# A nanobody against TsaE from Coprothermobacter

A binder at this site has to cover a greasy, largely helical patch while accommodating the acidic side chains and backbone polar groups around it. The target is TsaE, a tRNA threonylcarbamoyladenosine biosynthesis protein, and the binder is a nanobody (VHH). All structures here are computed, and each outcome is a judgment of a modelled interface rather than a measurement.

Target sequence: MIKACTPEETVEAGSTFATNLKKGDLVLLFGVLGAGKTTFIRGVARHLAPGAKVSSPSFNLLKIYNMPDGGHLYHLDFYRVSSIKELWDIRLEEFLEDGLVVVEWPGRFPDLLSLSHWKVIFKVLEDDCRCITFTKYS

Starting nanobody: QVQLQESGGGLVQAGGSLRLSCAASGNLSSFIALGWYRQAPGKEREFVAGIWGGETYYADSVKGRFTISRDNAKNTVYLQMNSLKPEDTAVYYCAAKESRTFTNYWGQGTQVTVSS

Computed backbone of the complex, before any changes:
């Protein structure tokens, strides 16, 4: 559990969390719009994919960031999935063989929870701080 | 390990109708999306029709002419194709997207040929 009260503290939380990640890991991010999920992913990318320009892929279902050692950081956002054609391009098993996957709004596809994953929950607190909790499910 | 098998293709005159069937070896409820794609010679495989979230979706080129449906008891997906045009000539593939891993499964394809 981490309390983050500024965007930079959220980025730092993401960078620290990323030290626990390895190829094949799936990260599922839960929280309301504006809770800091994409800001946290900037922190993950700062550690794993330095130089990546992270933004929400909500207008594009998927963004892919290059990692220096090869492989990729796959950033999925299921907030606005409205096209079956876009859905068909998501091949999660292949992405996990190639690198790591972080998912915003995974609740649209609850069967994802049956896979091994990190569950990361963002709660917005009264003082604009965030409570970020981390649980690994095997 | 899901197997999909299409049937119902063939030769038909323009303006005619065909009904394609896709039998699945597994339970259809294990898929988040079911659909039909087609590939004409020298072209990329293109979306035709799909079922996702209880809703149906169609490519603009087939709206009003094609209807996708499913029968969960028979583990079968259908594509009813009406008012066929020569440009509908293609190999039609049944497709399914598995709900846990988002793995795509494809059938072997069935040829549809529409003569003018």
């Amino acid at each position: 559990m981490i309390k983050a009260c500024t965007p930079e503290e959220t980025v730092e939380a993401g960078s620290t969390f990323a030290t626990n990640l390895k190829k094949g890991d799936l990260v599922l991010l839960f929280g309301v719009l504006g809770a800091g999920k994409t800001t946290f992913i900037r922190g993950v990318a700062r550690h794993l994919a330095p130089g990546a320009k992270v933004s929400s892929p909500s207008f594009n279902l998927l963004k892919i960031y290059n990692m220096p050692d090869g492989g990729h950081l796959y950033h999925l956002d299921f907030y606005r999935v409205s096209s079956i054609k876009e859905l068909w391009d998501i091949r999660l098993e292949e992405f996990l063989e190639d690198g790591l996957v972080v998912v915003e709004w995974p609740g649209r596809f609850p069967d994802l929870l049956s896979l091994s994953h990190w569950k990361v929950i963002f709660k917005v607190l009264e003082d604009d701080c965030r409570c970020i909790t981390f649980t690994k499910y095997s | 390990q899901v197997q999909l098998q299409e049937s119902g293709g063939g030769l038909v005159q323009a303006g005619g109708s065909l009904r394609l069937s896709c039998a699945a070896s597994g339970n259809l409820s294990s898929f988040i999306a079911l659909g039909w794609y087609r590939q004409a010679p020298g072209k990329e495989r293109e979306f035709v029709a799909g079922i996702w979230g209880g809703e149906t979706y169609y490519a603009d080129s087939v709206k009003g002419r094609f209807t996708i449906s499913r029968d969960n008891a028979k583990n079968t997906v259908y594509l009813q194709m009406n008012s066929l045009k020569p440009e509908d000539t293609a190999v039609y593939y049944c497709a399914a997207k598995e709900s846990r891993t988002f793995t795509n499964y494809w059938g072997q394809g069935t040829q549809v040929t529409v003569s003018s």

Numbering is sequential along each chain, not by an antibody scheme. At the start, the binder's CDR2 lies against target I84, while CDR3 reaches from target W88 to E93 and D111. Every substitution is in the binder, and each mutant is built on and compared with the best design so far.

## CDR2 and CDR3 around target I84 and W88

I51P with Y57M, both in CDR2, is predicted to be strongly deleterious. Beforehand, I51 grazes target I84 and Y57 packs against it; afterwards, no reliable complex emerges. Proline may disturb the strand leading into the loop, but the pair cannot be separated.

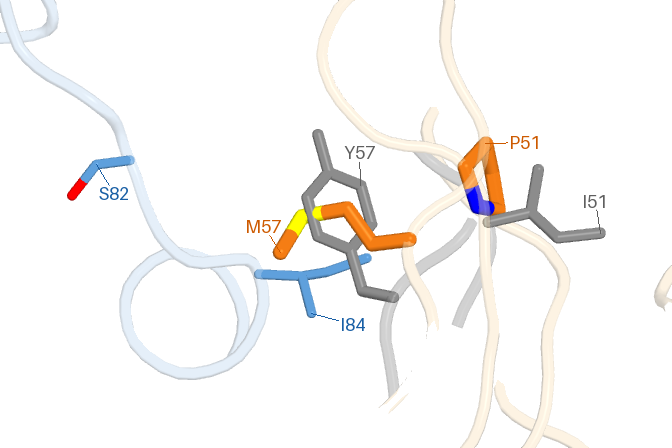
I51P and Y57M near target S82 and I84, with old side chains gray, new ones orange and target residues blue. The close-ups each come from a single predicted structure, whose polar contacts are dashed; the description keeps to bonds found in a majority of the models.

T101S with N104Q, in CDR3, comes out far behind in the prediction. T101 makes backbone hydrogen bonds with target L92 and E93, and N104 rests on target W88 while bonding to its backbone. Both substitutions look conservative, yet the mutant's placement is uncertain, and either could be responsible.

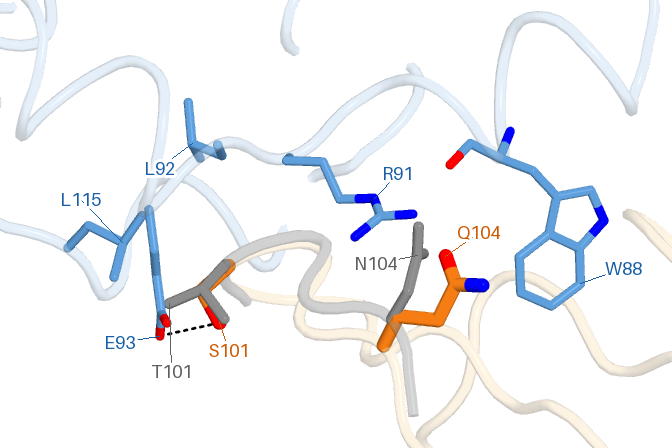
T101S and N104Q with target W88, L92 and E93.

For A96P in CDR3, predicted affinity is much lower. A96 only brushes target W88, yet the mutant has no dependable binding geometry. Proline's constrained backbone may misplace neighboring binder residues A95 and K97, which both lie against that tryptophan.

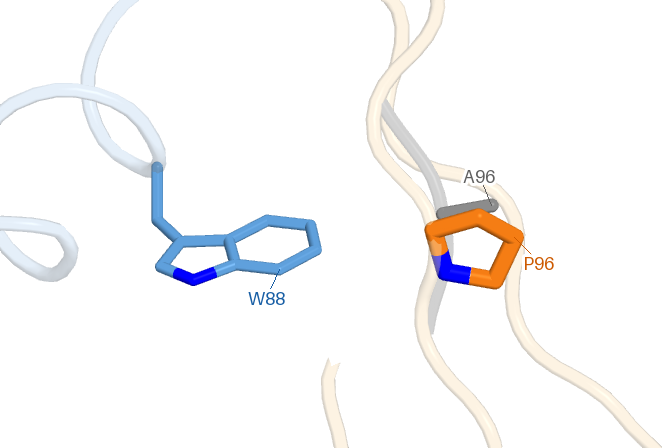
A96P beside target W88.

Y57S with T101Q is predicted to be neutral. Serine gives up most of the tyrosine's contact with target I84, while glutamine keeps the backbone bonds and adds packing against target E93 and L115. A loss and a gain may cancel, or both may matter little.

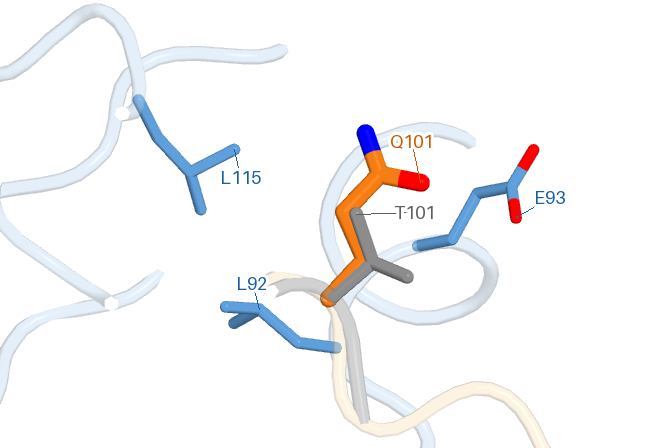
T101Q with target L92, E93 and L115.

S99Y in CDR3 falls far behind in the prediction. The serine touches and hydrogen-bonds to target D111, whereas the tyrosine mutant cannot be placed with confidence. A rigid ring may fit poorly beside this aspartate.

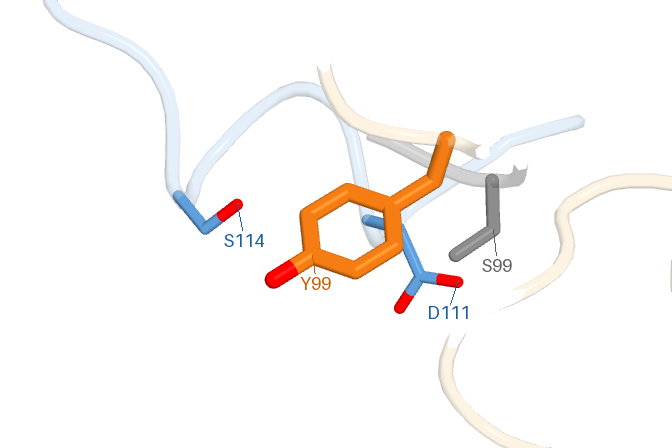
S99Y near target D111 and S114.

With W52F in CDR2 and N104S in CDR3, predicted affinity is lower. Phenylalanine keeps the tryptophan's contacts with target V81, I84 and L87, trading S82 for F109. Serine still touches target W88 but loses the bond to its backbone, a plausible cost that this pair does not isolate.

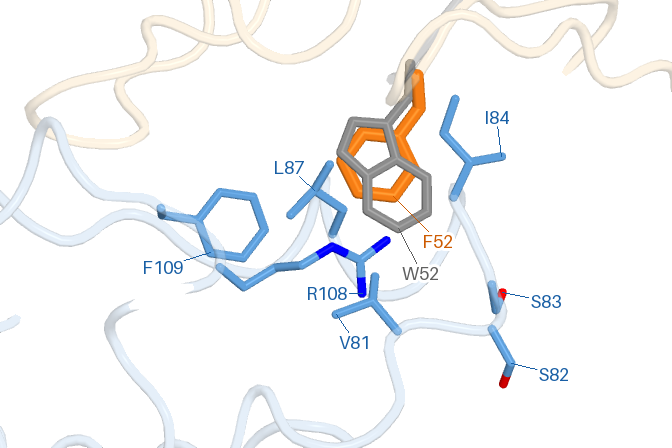
W52F among target V81, S82, I84, L87 and F109.

L34I in CDR1 with K97R in CDR3 is predicted to be highly deleterious. L34 has only glancing contact with target I84 and W88, whereas K97 lies against target L87 and W88 and bonds to the backbone of L87 and I90. No credible complex results. Arginine's broad tip may not suit that niche, though L34I could also contribute.

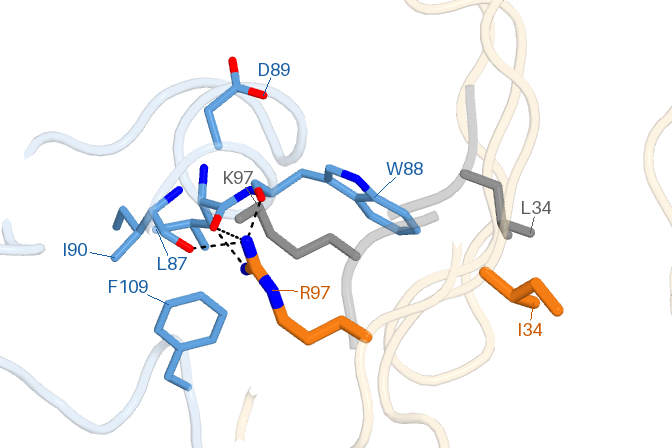
L34I and K97R with target L87, W88 and I90.

G50R in CDR2 gives much lower predicted affinity. The glycine just reaches target I84, and the arginine mutant finds no convincing fit. There is probably too little room for a long, charged side chain.

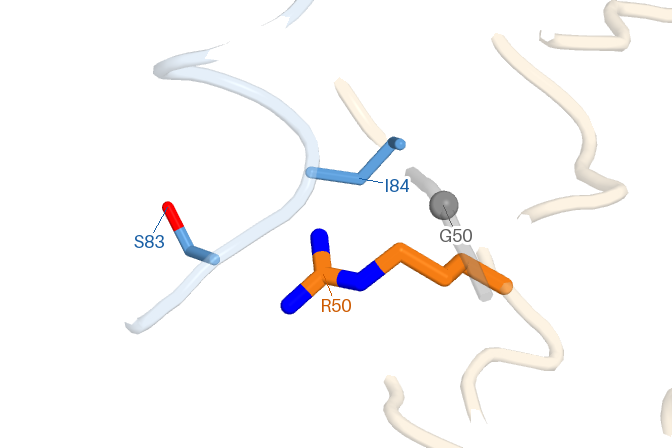
G50R beside target S83 and I84.

## CDR3 along target L87 to E93

T101L comes out ahead in the prediction and is carried forward. Leucine preserves the backbone bonds with target L92 and E93 and adds packing on E93 and L115. Glutamine reaches the same residues, so a nonpolar side chain may use this surface better, although Y57S clouds that comparison.

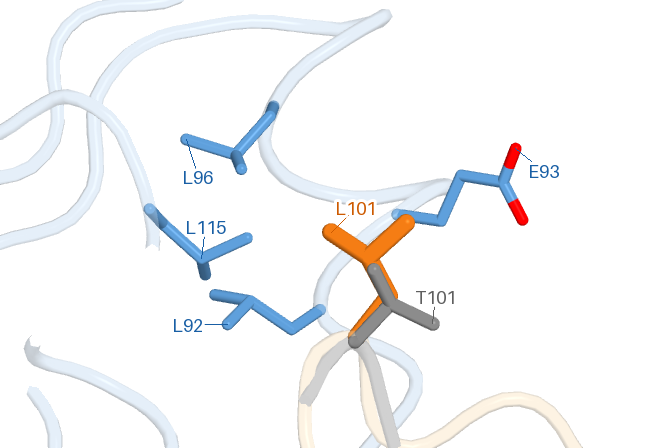
T101L with target L92, E93, L96 and L115.

K97L is predicted to be deleterious. Leucine still lies against target L87 and W88 but cannot make lysine's hydrogen bonds, which in this background reach the backbone of target L87, W88 and I90. Binder L101 also loses its bond to target E93, and binder F102 leaves target F78 and L87, though binder F47 gains target K85. The lysine's amino group appears to hold CDR3 in position.

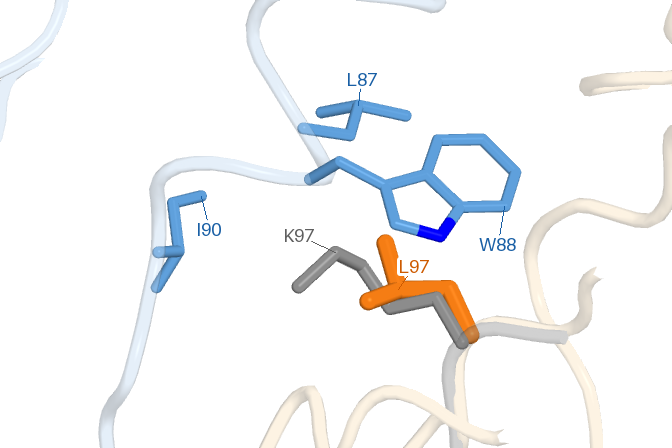
K97L with target L87, W88 and I90.

## The two loops flanking target L87

W52L is predicted to be beneficial and joins T101L in the best design so far. Tryptophan spans target V81, S82, I84 and L87, while leucine packs only on L87. Binder Y57 also loses its hold on target I84. These reduced contacts do not explain the gain.

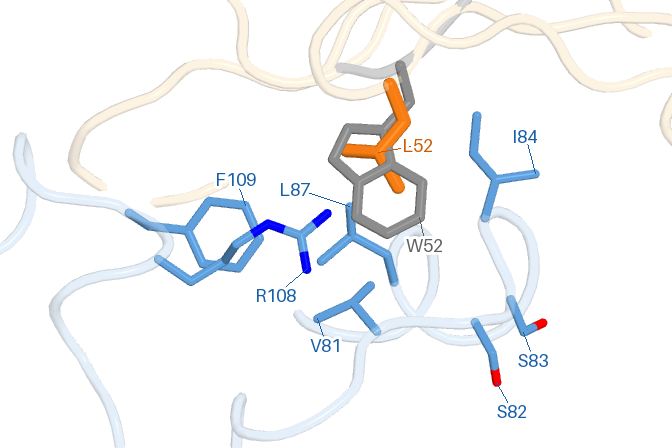
W52L among target V81, S82, I84 and L87.

Predicted affinity is far lower with K97Y. The lysine's bonds to the backbone of target L87, W88 and I90 give way to an unreliable model. Tyrosine is bulkier and cannot donate several hydrogen bonds at once, which again suggests a niche suited to lysine.

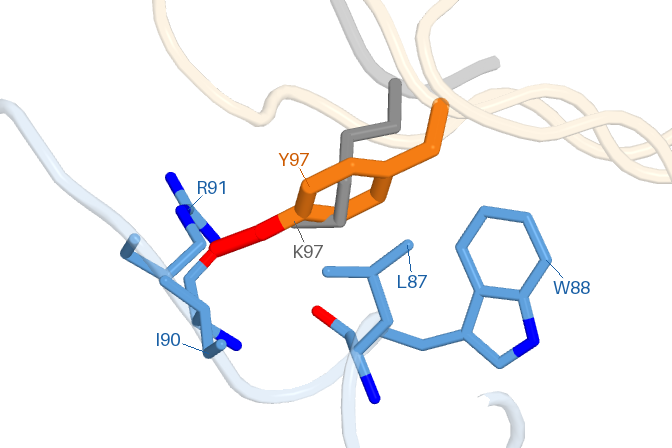
K97Y near target L87, W88, I90 and R91.

I51Y with Y57E has higher predicted affinity, and both substitutions are kept. Position 51 still only grazes target I84. Y57 has no consistent contact by this stage, whereas glutamate hydrogen-bonds to the backbone of target I84, and binder L52 shifts from target L87 toward S82. A carboxylate suits an exposed backbone NH near the start of a helix, but neither substitution is tried alone.

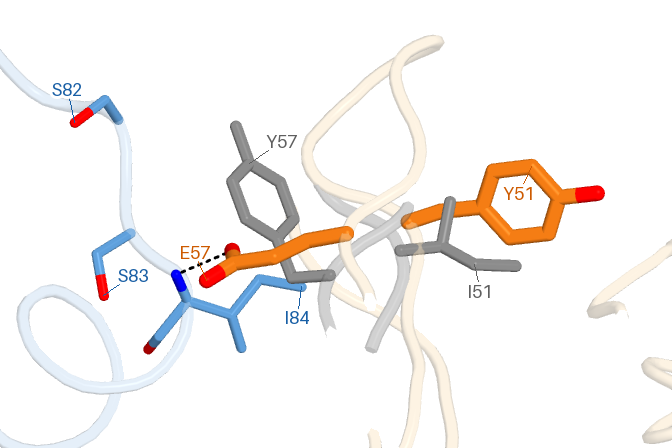
I51Y and Y57E with target S82, S83 and I84.

L52V with A96F comes out behind in the prediction. Valine keeps target I84 and exchanges S82 for L87, while phenylalanine touches target W88 as lightly as alanine does. Binder A33 and E57 gain packing on target W88 and I84 respectively, but binder T103 loses its hydrogen bond to target E93. That loss may matter, though it cannot be assigned to either substitution.

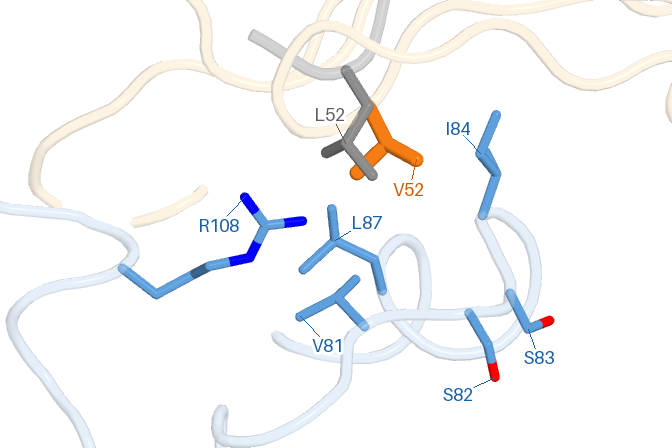
L52V near target S82, I84 and L87.

## CDR1 and the polar rim

S29N in CDR1 leaves predicted affinity essentially unchanged and is not retained. Neither serine nor asparagine makes lasting contact with the target, so little effect is to be expected.

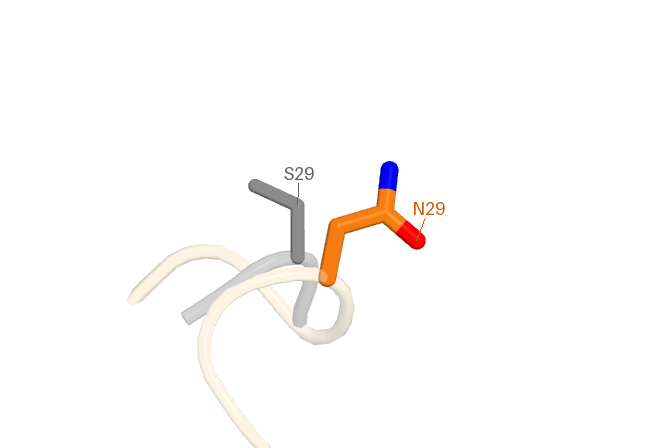
S29N, with no target residue close enough to be drawn.

L52R with S99R is predicted to be neutral and is not carried forward. R52 extends leucine's contacts with target S82 and I84 to V81, S83 and L87 and bonds to the backbone of V81 and S82, but it approaches the like charge of target R108. R99 replaces serine's hydrogen bond to target D111 with a salt bridge, and binder E57 gains packing on target I84. Repulsion and the cost of shedding water may offset the added contacts.

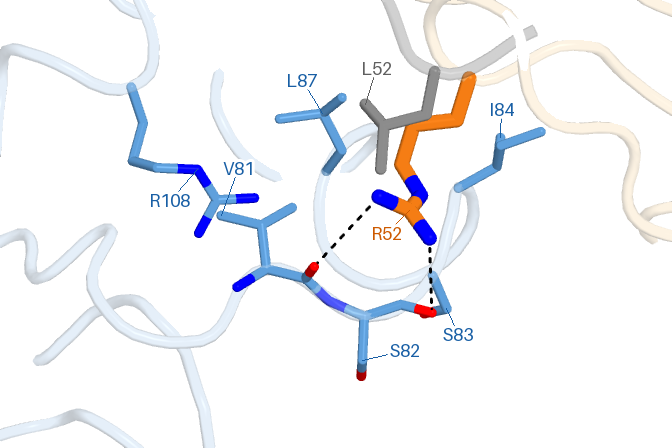
L52R near target V81, S82, I84 and R108.

## What the target wants from a binder

The best design overall carries I51Y, W52L, Y57E and T101L. It comes out far ahead of the starting nanobody in the prediction, with a confidently modelled interface.

Final nanobody: QVQLQESGGGLVQAGGSLRLSCAASGNLSSFIALGWYRQAPGKEREFVAGYLGGETEYADSVKGRFTISRDNAKNTVYLQMNSLKPEDTAVYYCAAKESRLFTNYWGQGTQVTVSS

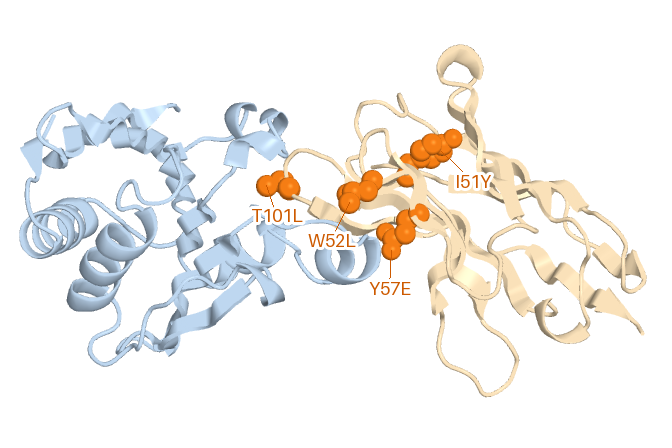
The final complex, with the target pale blue, the binder pale orange and side chains that differ from the start as orange spheres.

The predictions favor a nonpolar core secured by hydrogen bonds to the target's backbone. Binder F102 sits among target F78, L87, I90, L92, F109 and L112, and binder I32, A33, F47, A95 and W106 add further packing, although none of these positions is varied. In CDR3, the preferred residues are lysine at 97 for the backbone of target L87, W88 and I90, and leucine at 101 against target E93 and L115. Binder S99, T103 and N104 supply bonds to target D111, E93 and the W88 backbone, and appear worth keeping.

Around target I84, the predictions favor glycine at binder position 50, leucine at 52 and glutamate at 57 paired with tyrosine at 51. They disfavor replacing K97 or introducing arginine at 50, proline at 96 or tyrosine at 99. Proline at 51 is also suspect, though only seen in a pair. Extra contacts alone do not ensure higher predicted affinity.